Minibinder mutations against a Desulfobacterales gliding motility protein

Target, a gliding motility protein from Desulfobacterales: MAPEYDDVTFTEYTLGPEQLERIEDILSVDLVRSGVHSVLLIDMAGNIIAKGDNGQCEHDVYSLAALASANFAAVDTMAKIVGEDEFSLLFHKGETESIHFSKVQSEFLLISIFGKEVSLGLLRLKVAEAIEKIKDVWKQ

Starting binder: SKEDMKLLKALIAPAKIMAKYNPPAGNLIALGAGLRVNKEYKQQAKELSDQFRKGKISYKERRKKKAKLAKEVVKWAKEKAQ

Predicted complex (target, then binder):
Amino acid sequence: MAPEYDDVTFTEYTLGPEQLERIEDILSVDLVRSGVHSVLLIDMAGNIIAKGDNGQCEHDVYSLAALASANFAAVDTMAKIVGEDEFSLLFHKGETESIHFSKVQSEFLLISIFGKEVSLGLLRLKVAEAIEKIKDVWKQ
Amino acid sequence: SKEDMKLLKALIAPAKIMAKYNPPAGNLIALGAGLRVNKEYKQQAKELSDQFRKGKISYKERRKKKAKLAKEVVKWAKEKAQ
Repeated sequence: MAPEYDDVTFTEYTLGPEQLERIEDILSVDLVRSGVHSVLLIDMAGNIIAKGDNGQCEHDVYSLAALASANFAAVDTMAKIVGEDEFSLLFHKGETESIHFSKVQSEFLLISIFGKEVSLGLLRLKVAEAIEKIKDVWKQ
Repeated sequence: SKEDMKLLKALIAPAKIMAKYNPPAGNLIALGAGLRVNKEYKQQAKELSDQFRKGKISYKERRKKKAKLAKEVVKWAKEKAQ
């Protein structure tokens, strides 16, 4: 059962090759160059819109995109159960790599995989700046 | 493989529970599990992503084809985990 709202929402966004190149440049320059190992822009159905990595990692991004979308939806549900509209920080800390989630408008998620060389505070700043640039690519 | 079957069984049960609260999220867990263990379906997902990123299909077309693939993968994963 596919979410009906996802099919309607994207008629206003330009997601052609030119826009995708600009978005992937933003991911590369603003995030990967700042030390992020891998970054994915995905929709809520787990489709990869754009991606970047440092050339030294091999992640199963197709399974990850589906699971990341499910994880976000599950955590969003948990927020509502405890009386929150949403959690302000969604982040999984691993021993060597961590994963950060951030919403881009209402339809997309930016997933960043990063290591110890990048602090969460710096990552959150860089992600926020990248998201604003991505929104600018989509302005009509 | 035996590891693949263990993974499927470990994820399909929680996927069914999640589907009671959030059906799309439950289906995404099952999809991720299926794509992890079924290389043919993973390759089909990759081909759709590549076609979209190269501009050969629109985002709307990609969503429709991916939804059809996702139904097949979820059905396969649930049947395989039984």

All structures and binding effects described here came from computation, not from experiment.

1. A25E changed an alanine in binder helix 2 that only grazed target A70 and A73. The variant was a far poorer predicted binder, and the starting sequence remained the working design. The complex could not be modelled with confidence, so the glutamate's contacts were unknown. A longer, charged side chain probably fitted badly against these small nonpolar residues.

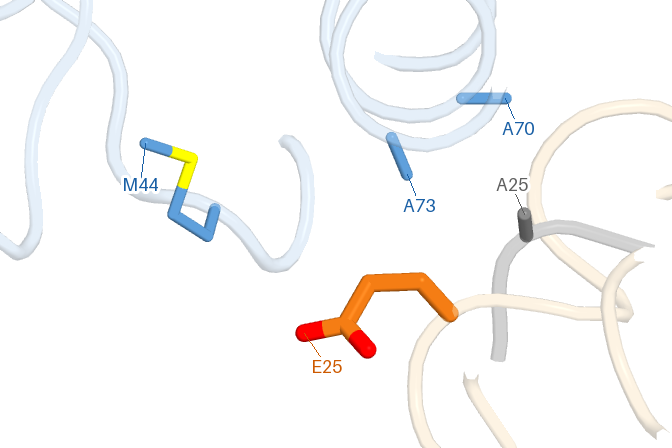
A25E with target M44, A70 and A73, showing the old side chain in gray, the new one in orange and target residues in blue. In every panel, a dashed line is a polar contact in that particular model; the text follows the consensus of the predictions, so the two can differ.

2. R62Y replaced a helix 4 arginine that lay against target N47 and hydrogen-bonded to the backbone of target I48. The variant scored far above the start and became the working design. Tyrosine kept both interactions and also packed against I48, while binder M18 lost contact with target A74. The ring probably covered this target loop better than the flexible arginine, without giving up the hydrogen bond.

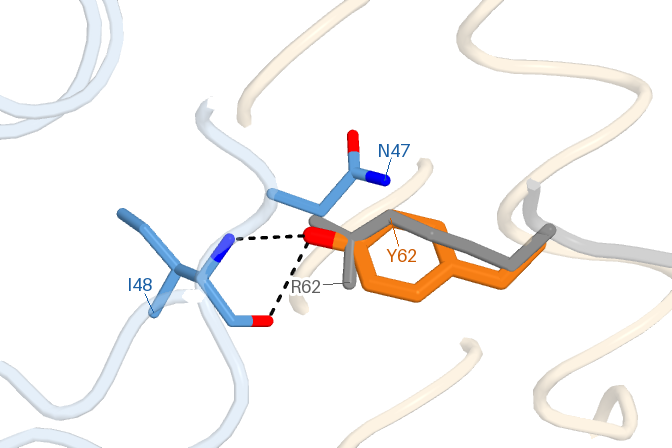
R62Y beside target N47 and I48.

3. R36M+K54Q altered a helix 2 arginine that touched target S63 and formed a salt bridge with D60, along with a helix 3 lysine that had no lasting target contact. The pair scored below the working design and was dropped. M36 lacked the salt bridge but touched target S63 and made a backbone hydrogen bond to it, while binder G32 lost its own. This variant alone could not show which mutation was responsible.

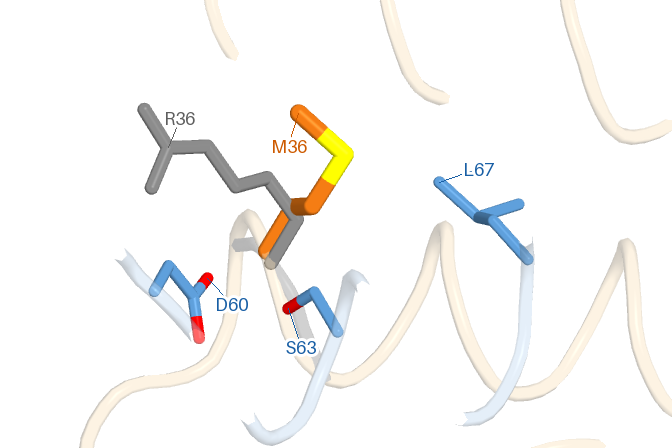
R36M near target D60, S63 and L67.

4. A10S+S49Y changed a helix 1 alanine with no consistent target contact and a helix 3 serine that just reached target I48 and Y62. The result was a better predicted binder, and both mutations were carried forward. S10 stayed off the target, whereas Y49 lay against target I48 and K51. Binder R53 shifted from the like-charged target K51 onto L20 and E24, and binder Y62 stopped packing against target I48. The added ring and reduced repulsion were plausible causes, although S49Y was not tested alone.

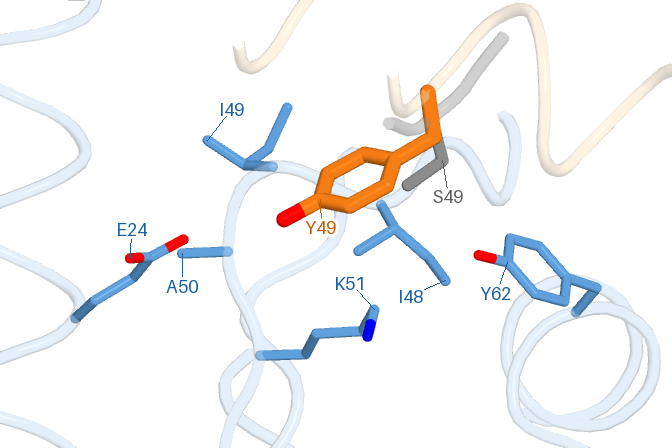
S49Y among target E24, I48, K51 and Y62.

5. Y49E+Y59F replaced two binder tyrosines: Y49, resting on target I48 and K51, and helix 4 Y59, which touched target L15 and I49 and hydrogen-bonded to D43. By the model, the variant was less likely to bind, and it was set aside. E49 touched target I48, formed a salt bridge with K51 and hydrogen-bonded to target Y62. F59 added contact with target F108 but lost the D43 bond, and binder R53 returned toward target K51. The lost bond, the missing ring at position 49 or the renewed repulsion may have outweighed the new contacts.

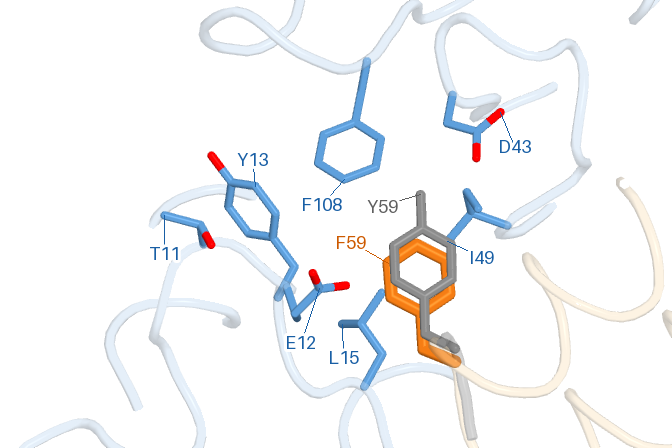
Y59F with target L15, D43, I49 and F108.

6. L28I+A45V changed a helix 2 leucine seated on target A45, S69 and A70, and a helix 3 alanine that brushed target Y62. The variant scored below the working design and was not kept. I28 traded target S69 for A66, V45 packed against target Y62, and binder K66 gained a hydrogen bond to target N47. These contacts did not explain the decline, though both new side chains branch near the backbone, which helices tend to disfavor.

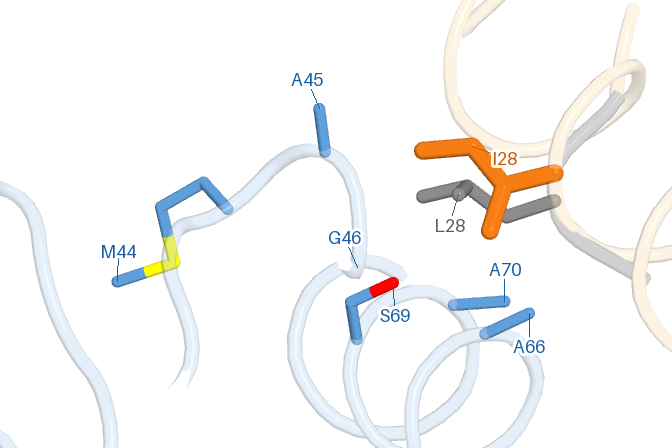
L28I against target A45, A66, S69 and A70.

7. G32L added a side chain to a helix 2 glycine whose backbone hydrogen-bonded to target S63. This gave a much poorer predicted binder, and glycine was retained. L32 touched target S63 and L67, but the hydrogen bond disappeared, as did the packing of binder L35 on target S63 and binder R36 on target D60. The added bulk probably kept the binder and target helices from approaching closely.

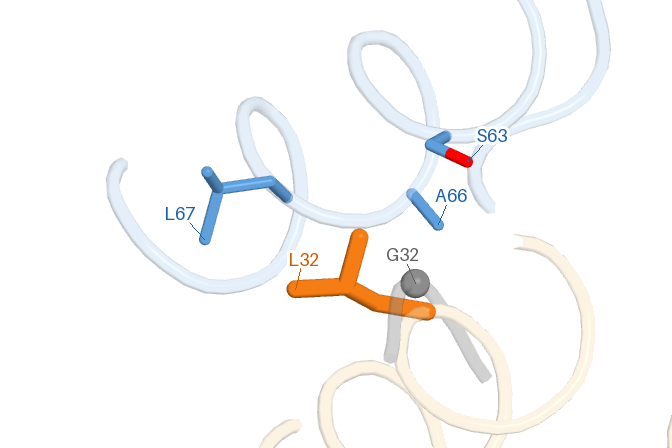
G32L facing target S63, A66 and L67.

8. R36M, this time alone, replaced the arginine that touched target S63 and paired with D60. The variant scored about level with the working design, which stayed unchanged. Again the salt bridge vanished, and the backbone hydrogen bond to target S63 passed from binder G32 to M36. The bridge therefore seemed dispensable, and the decline in variant 3 may have involved K54Q, although the working design had changed since then.

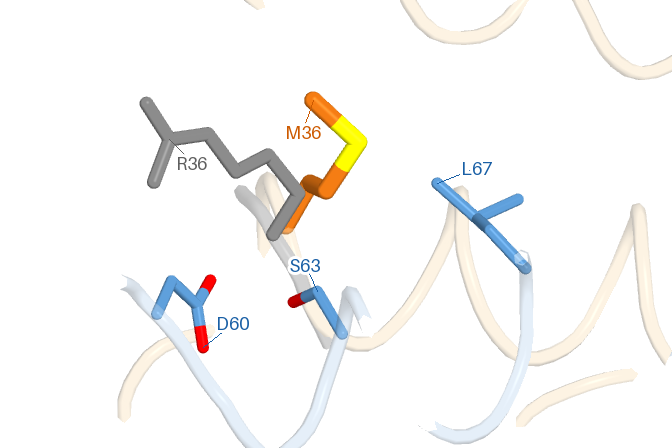
R36M with target D60, S63 and L67.

9. L31E put a charge in place of a helix 2 leucine that leaned on target A66. The model found it about equally likely to bind, and it was not adopted. E31 still contacted A66, which binder L28 now reached too. Glutamate's carbon stem could probably supply this modest contact while its charge stayed in water.

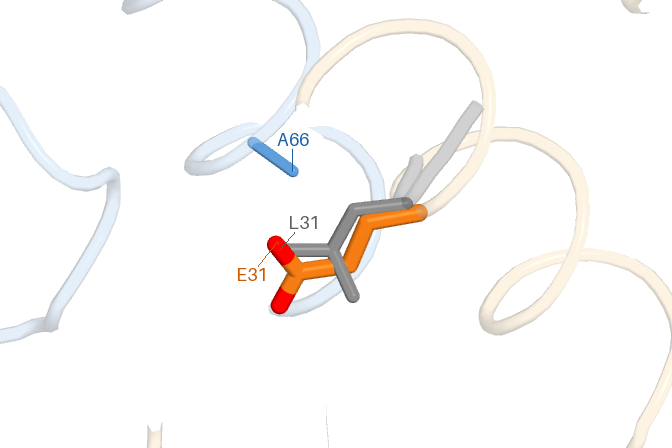
L31E next to target A66.

10. L35D+F52L changed a helix 2 leucine lying on target Y62 and S63, and a helix 3 phenylalanine nestled against target L15, L20 and I49. The variant scored far below the working design and was discarded. D35 kept only target S63 and L52 only target L20, although binder Y49 gained a hydrogen bond to target E24. Lost nonpolar packing was the likely cause, but the two sites' shares could not be separated.

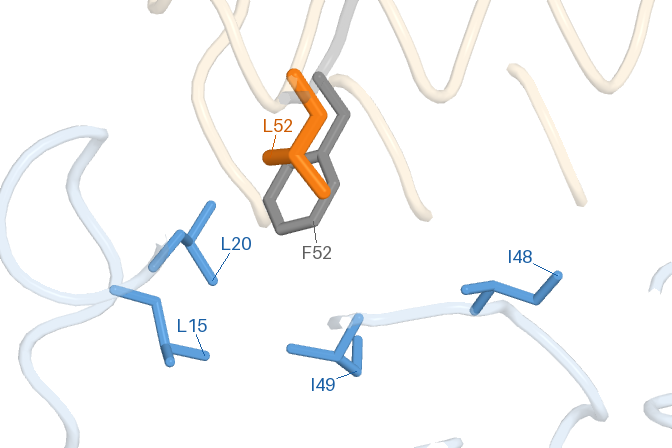
F52L among target L15, L20, I48 and I49.

11. L28Q+R53M replaced the leucine on target A45, S69 and A70, and a helix 3 arginine that touched target L20 and formed a salt bridge with E24. A poorer predicted binder resulted, and neither mutation was kept. Q28 retained target A70 and hydrogen-bonded to S69 and the A45 backbone. M53 touched target L20 and E24 without the bridge, and binder Y49 hydrogen-bonded to E24. The new bonds may not have repaid the cost of taking glutamine out of water, or of losing the charge pair.

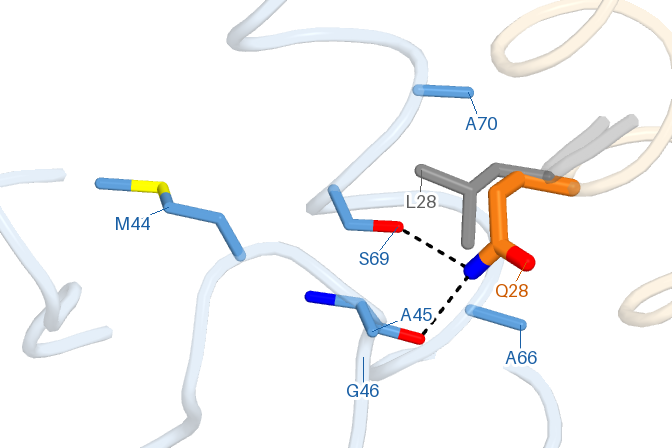
L28Q near target A45, S69 and A70.

12. G32W+G55I changed two binder glycines, one bonded through its backbone to target S63 and the other in a loop skimming target P17. The variant was much less likely to bind, by the model, so both glycines stayed. W32 contacted target S63, A66 and L67 without the hydrogen bond, and I55 rested on P17. Binder R36 lost its packing on target D60 and S63, as did binder K42 on target Y62. The resemblance to G32L suggested crowding at position 32, though G55I may have contributed.

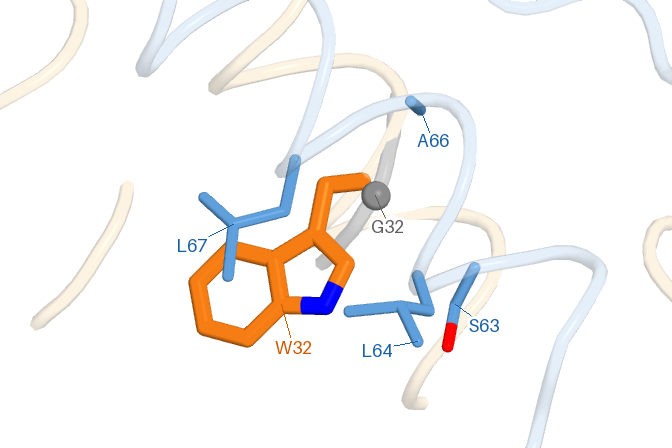
G32W opposite target S63, L64, A66 and L67.

13. L35E+F52R placed charges where leucine had met target Y62 and S63 and phenylalanine had met target L15, L20 and I49. It scored far below the working design and was dropped. E35 made only glancing contact. R52 touched target L15 and L20 and hydrogen-bonded to the L15 backbone, but lost I49. As in variant 10, one or both sites seemed to need their original nonpolar packing.

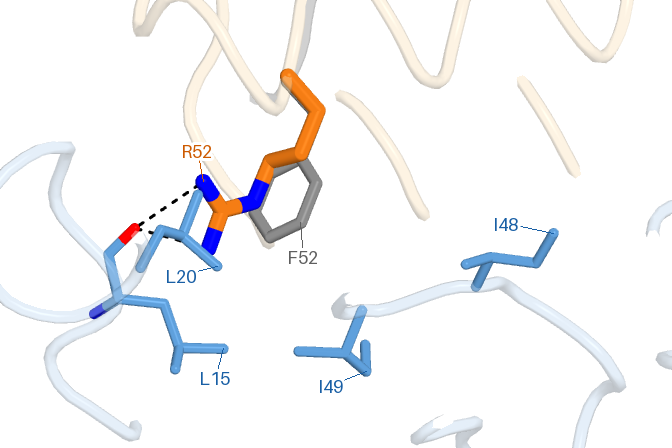
F52R with target L15, L20, I48 and I49.

14. Y62D replaced the binder tyrosine that covered target N47 and hydrogen-bonded to the I48 backbone. The variant was a poorer predicted binder, so tyrosine stayed. D62 made no stable target contact. Aspartate was probably too short to reach the loop and, unlike arginine or tyrosine, had no side-chain hydrogen bond donor.

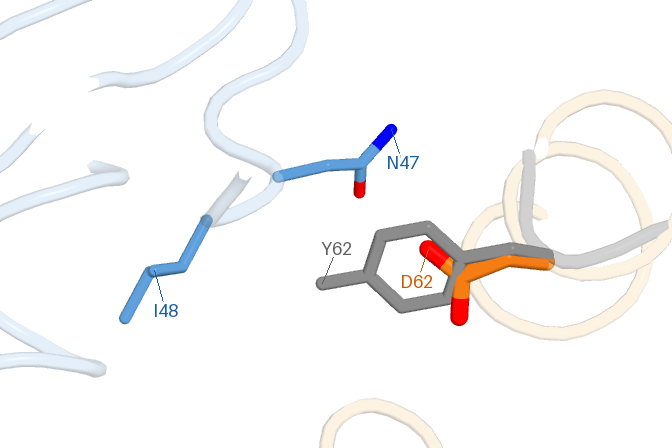
Y62D beside target N47 and I48.

15. L28F enlarged the leucine that sat on target A45, S69 and A70. The model rated it less likely to bind, and leucine was retained. F28 touched the same residues, so the contacts offered no explanation. A flat, rigid ring may have matched this surface less well.

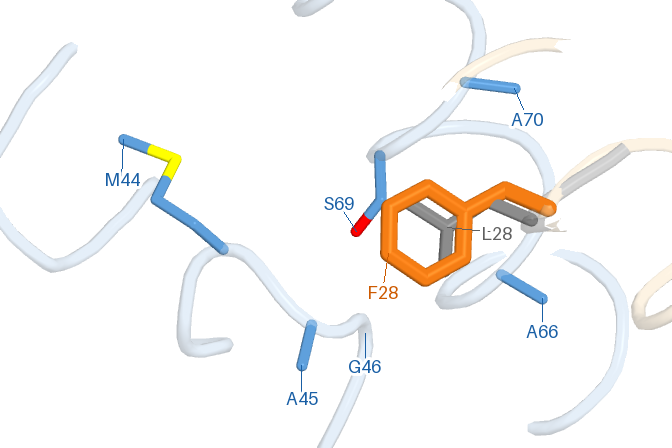
L28F against target A45, S69 and A70.

16. L31F put a ring in place of the leucine next to target A66. It scored about the same as the working design and was not carried forward. F31 only skimmed A66, while binder L28 gained contact with that residue and binder K66 hydrogen-bonded to target N47. Together with L31E, this suggested a tolerant position.

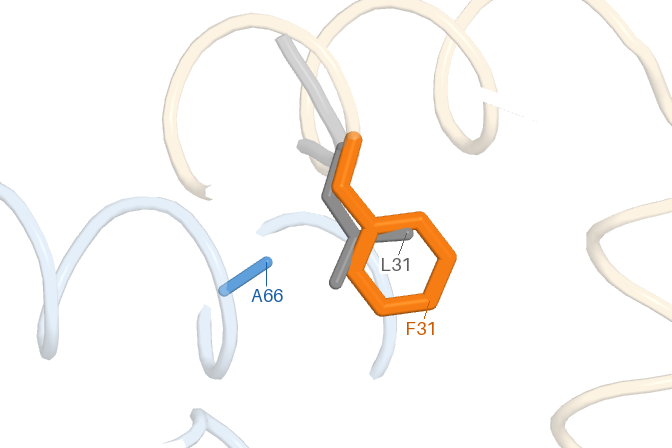
L31F next to target A66.

The best design was variant 4, which carried A10S+S49Y+R62Y. It was a far better predicted binder than the start, and its interface was modelled with confidence.

Final binder: SKEDMKLLKSLIAPAKIMAKYNPPAGNLIALGAGLRVNKEYKQQAKELYDQFRKGKISYKEYRKKKAKLAKEVVKWAKEKAQ

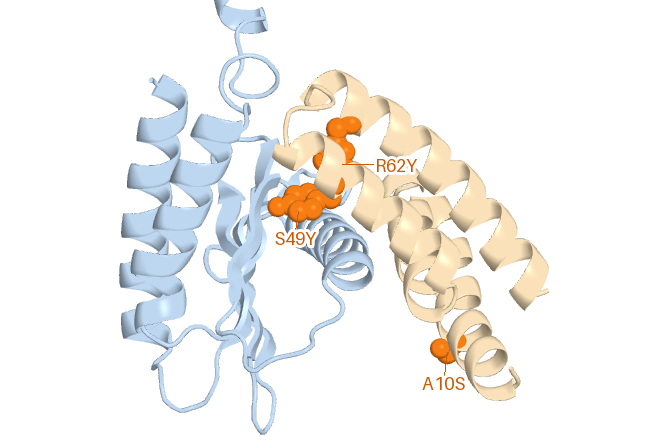
The final complex, with the target in pale blue, the binder in pale orange and side chains that differ from the start as orange spheres.

The predictions favored a close fit between binder helix 2 and the target helix bearing S63, A66 and A70. That meant small residues at binder positions 25 and 32, alanine and glycine respectively, and leucine at 28. Nonpolar packing by binder L35 on target Y62 and S63, and by binder F52 on target L15, L20 and I49, also appeared important, though the two were only changed together.

Around target residues 43 to 51, the model preferred tyrosines. The clearest case was binder Y62, which combined packing with a hydrogen bond to the target backbone. Support for binder Y49 and Y59, and for binder R53 opposite target E24, came only from paired mutations. Binder position 31 tolerated glutamate or phenylalanine, and 36 tolerated methionine.

The changes to avoid, judging by the largest predicted losses, were glutamate at binder position 25, bulk at 32, and an acidic residue at 35 combined with replacement of F52. Extra hydrogen bonds or salt bridges did not reliably improve predicted binding when existing interactions were lost alongside them.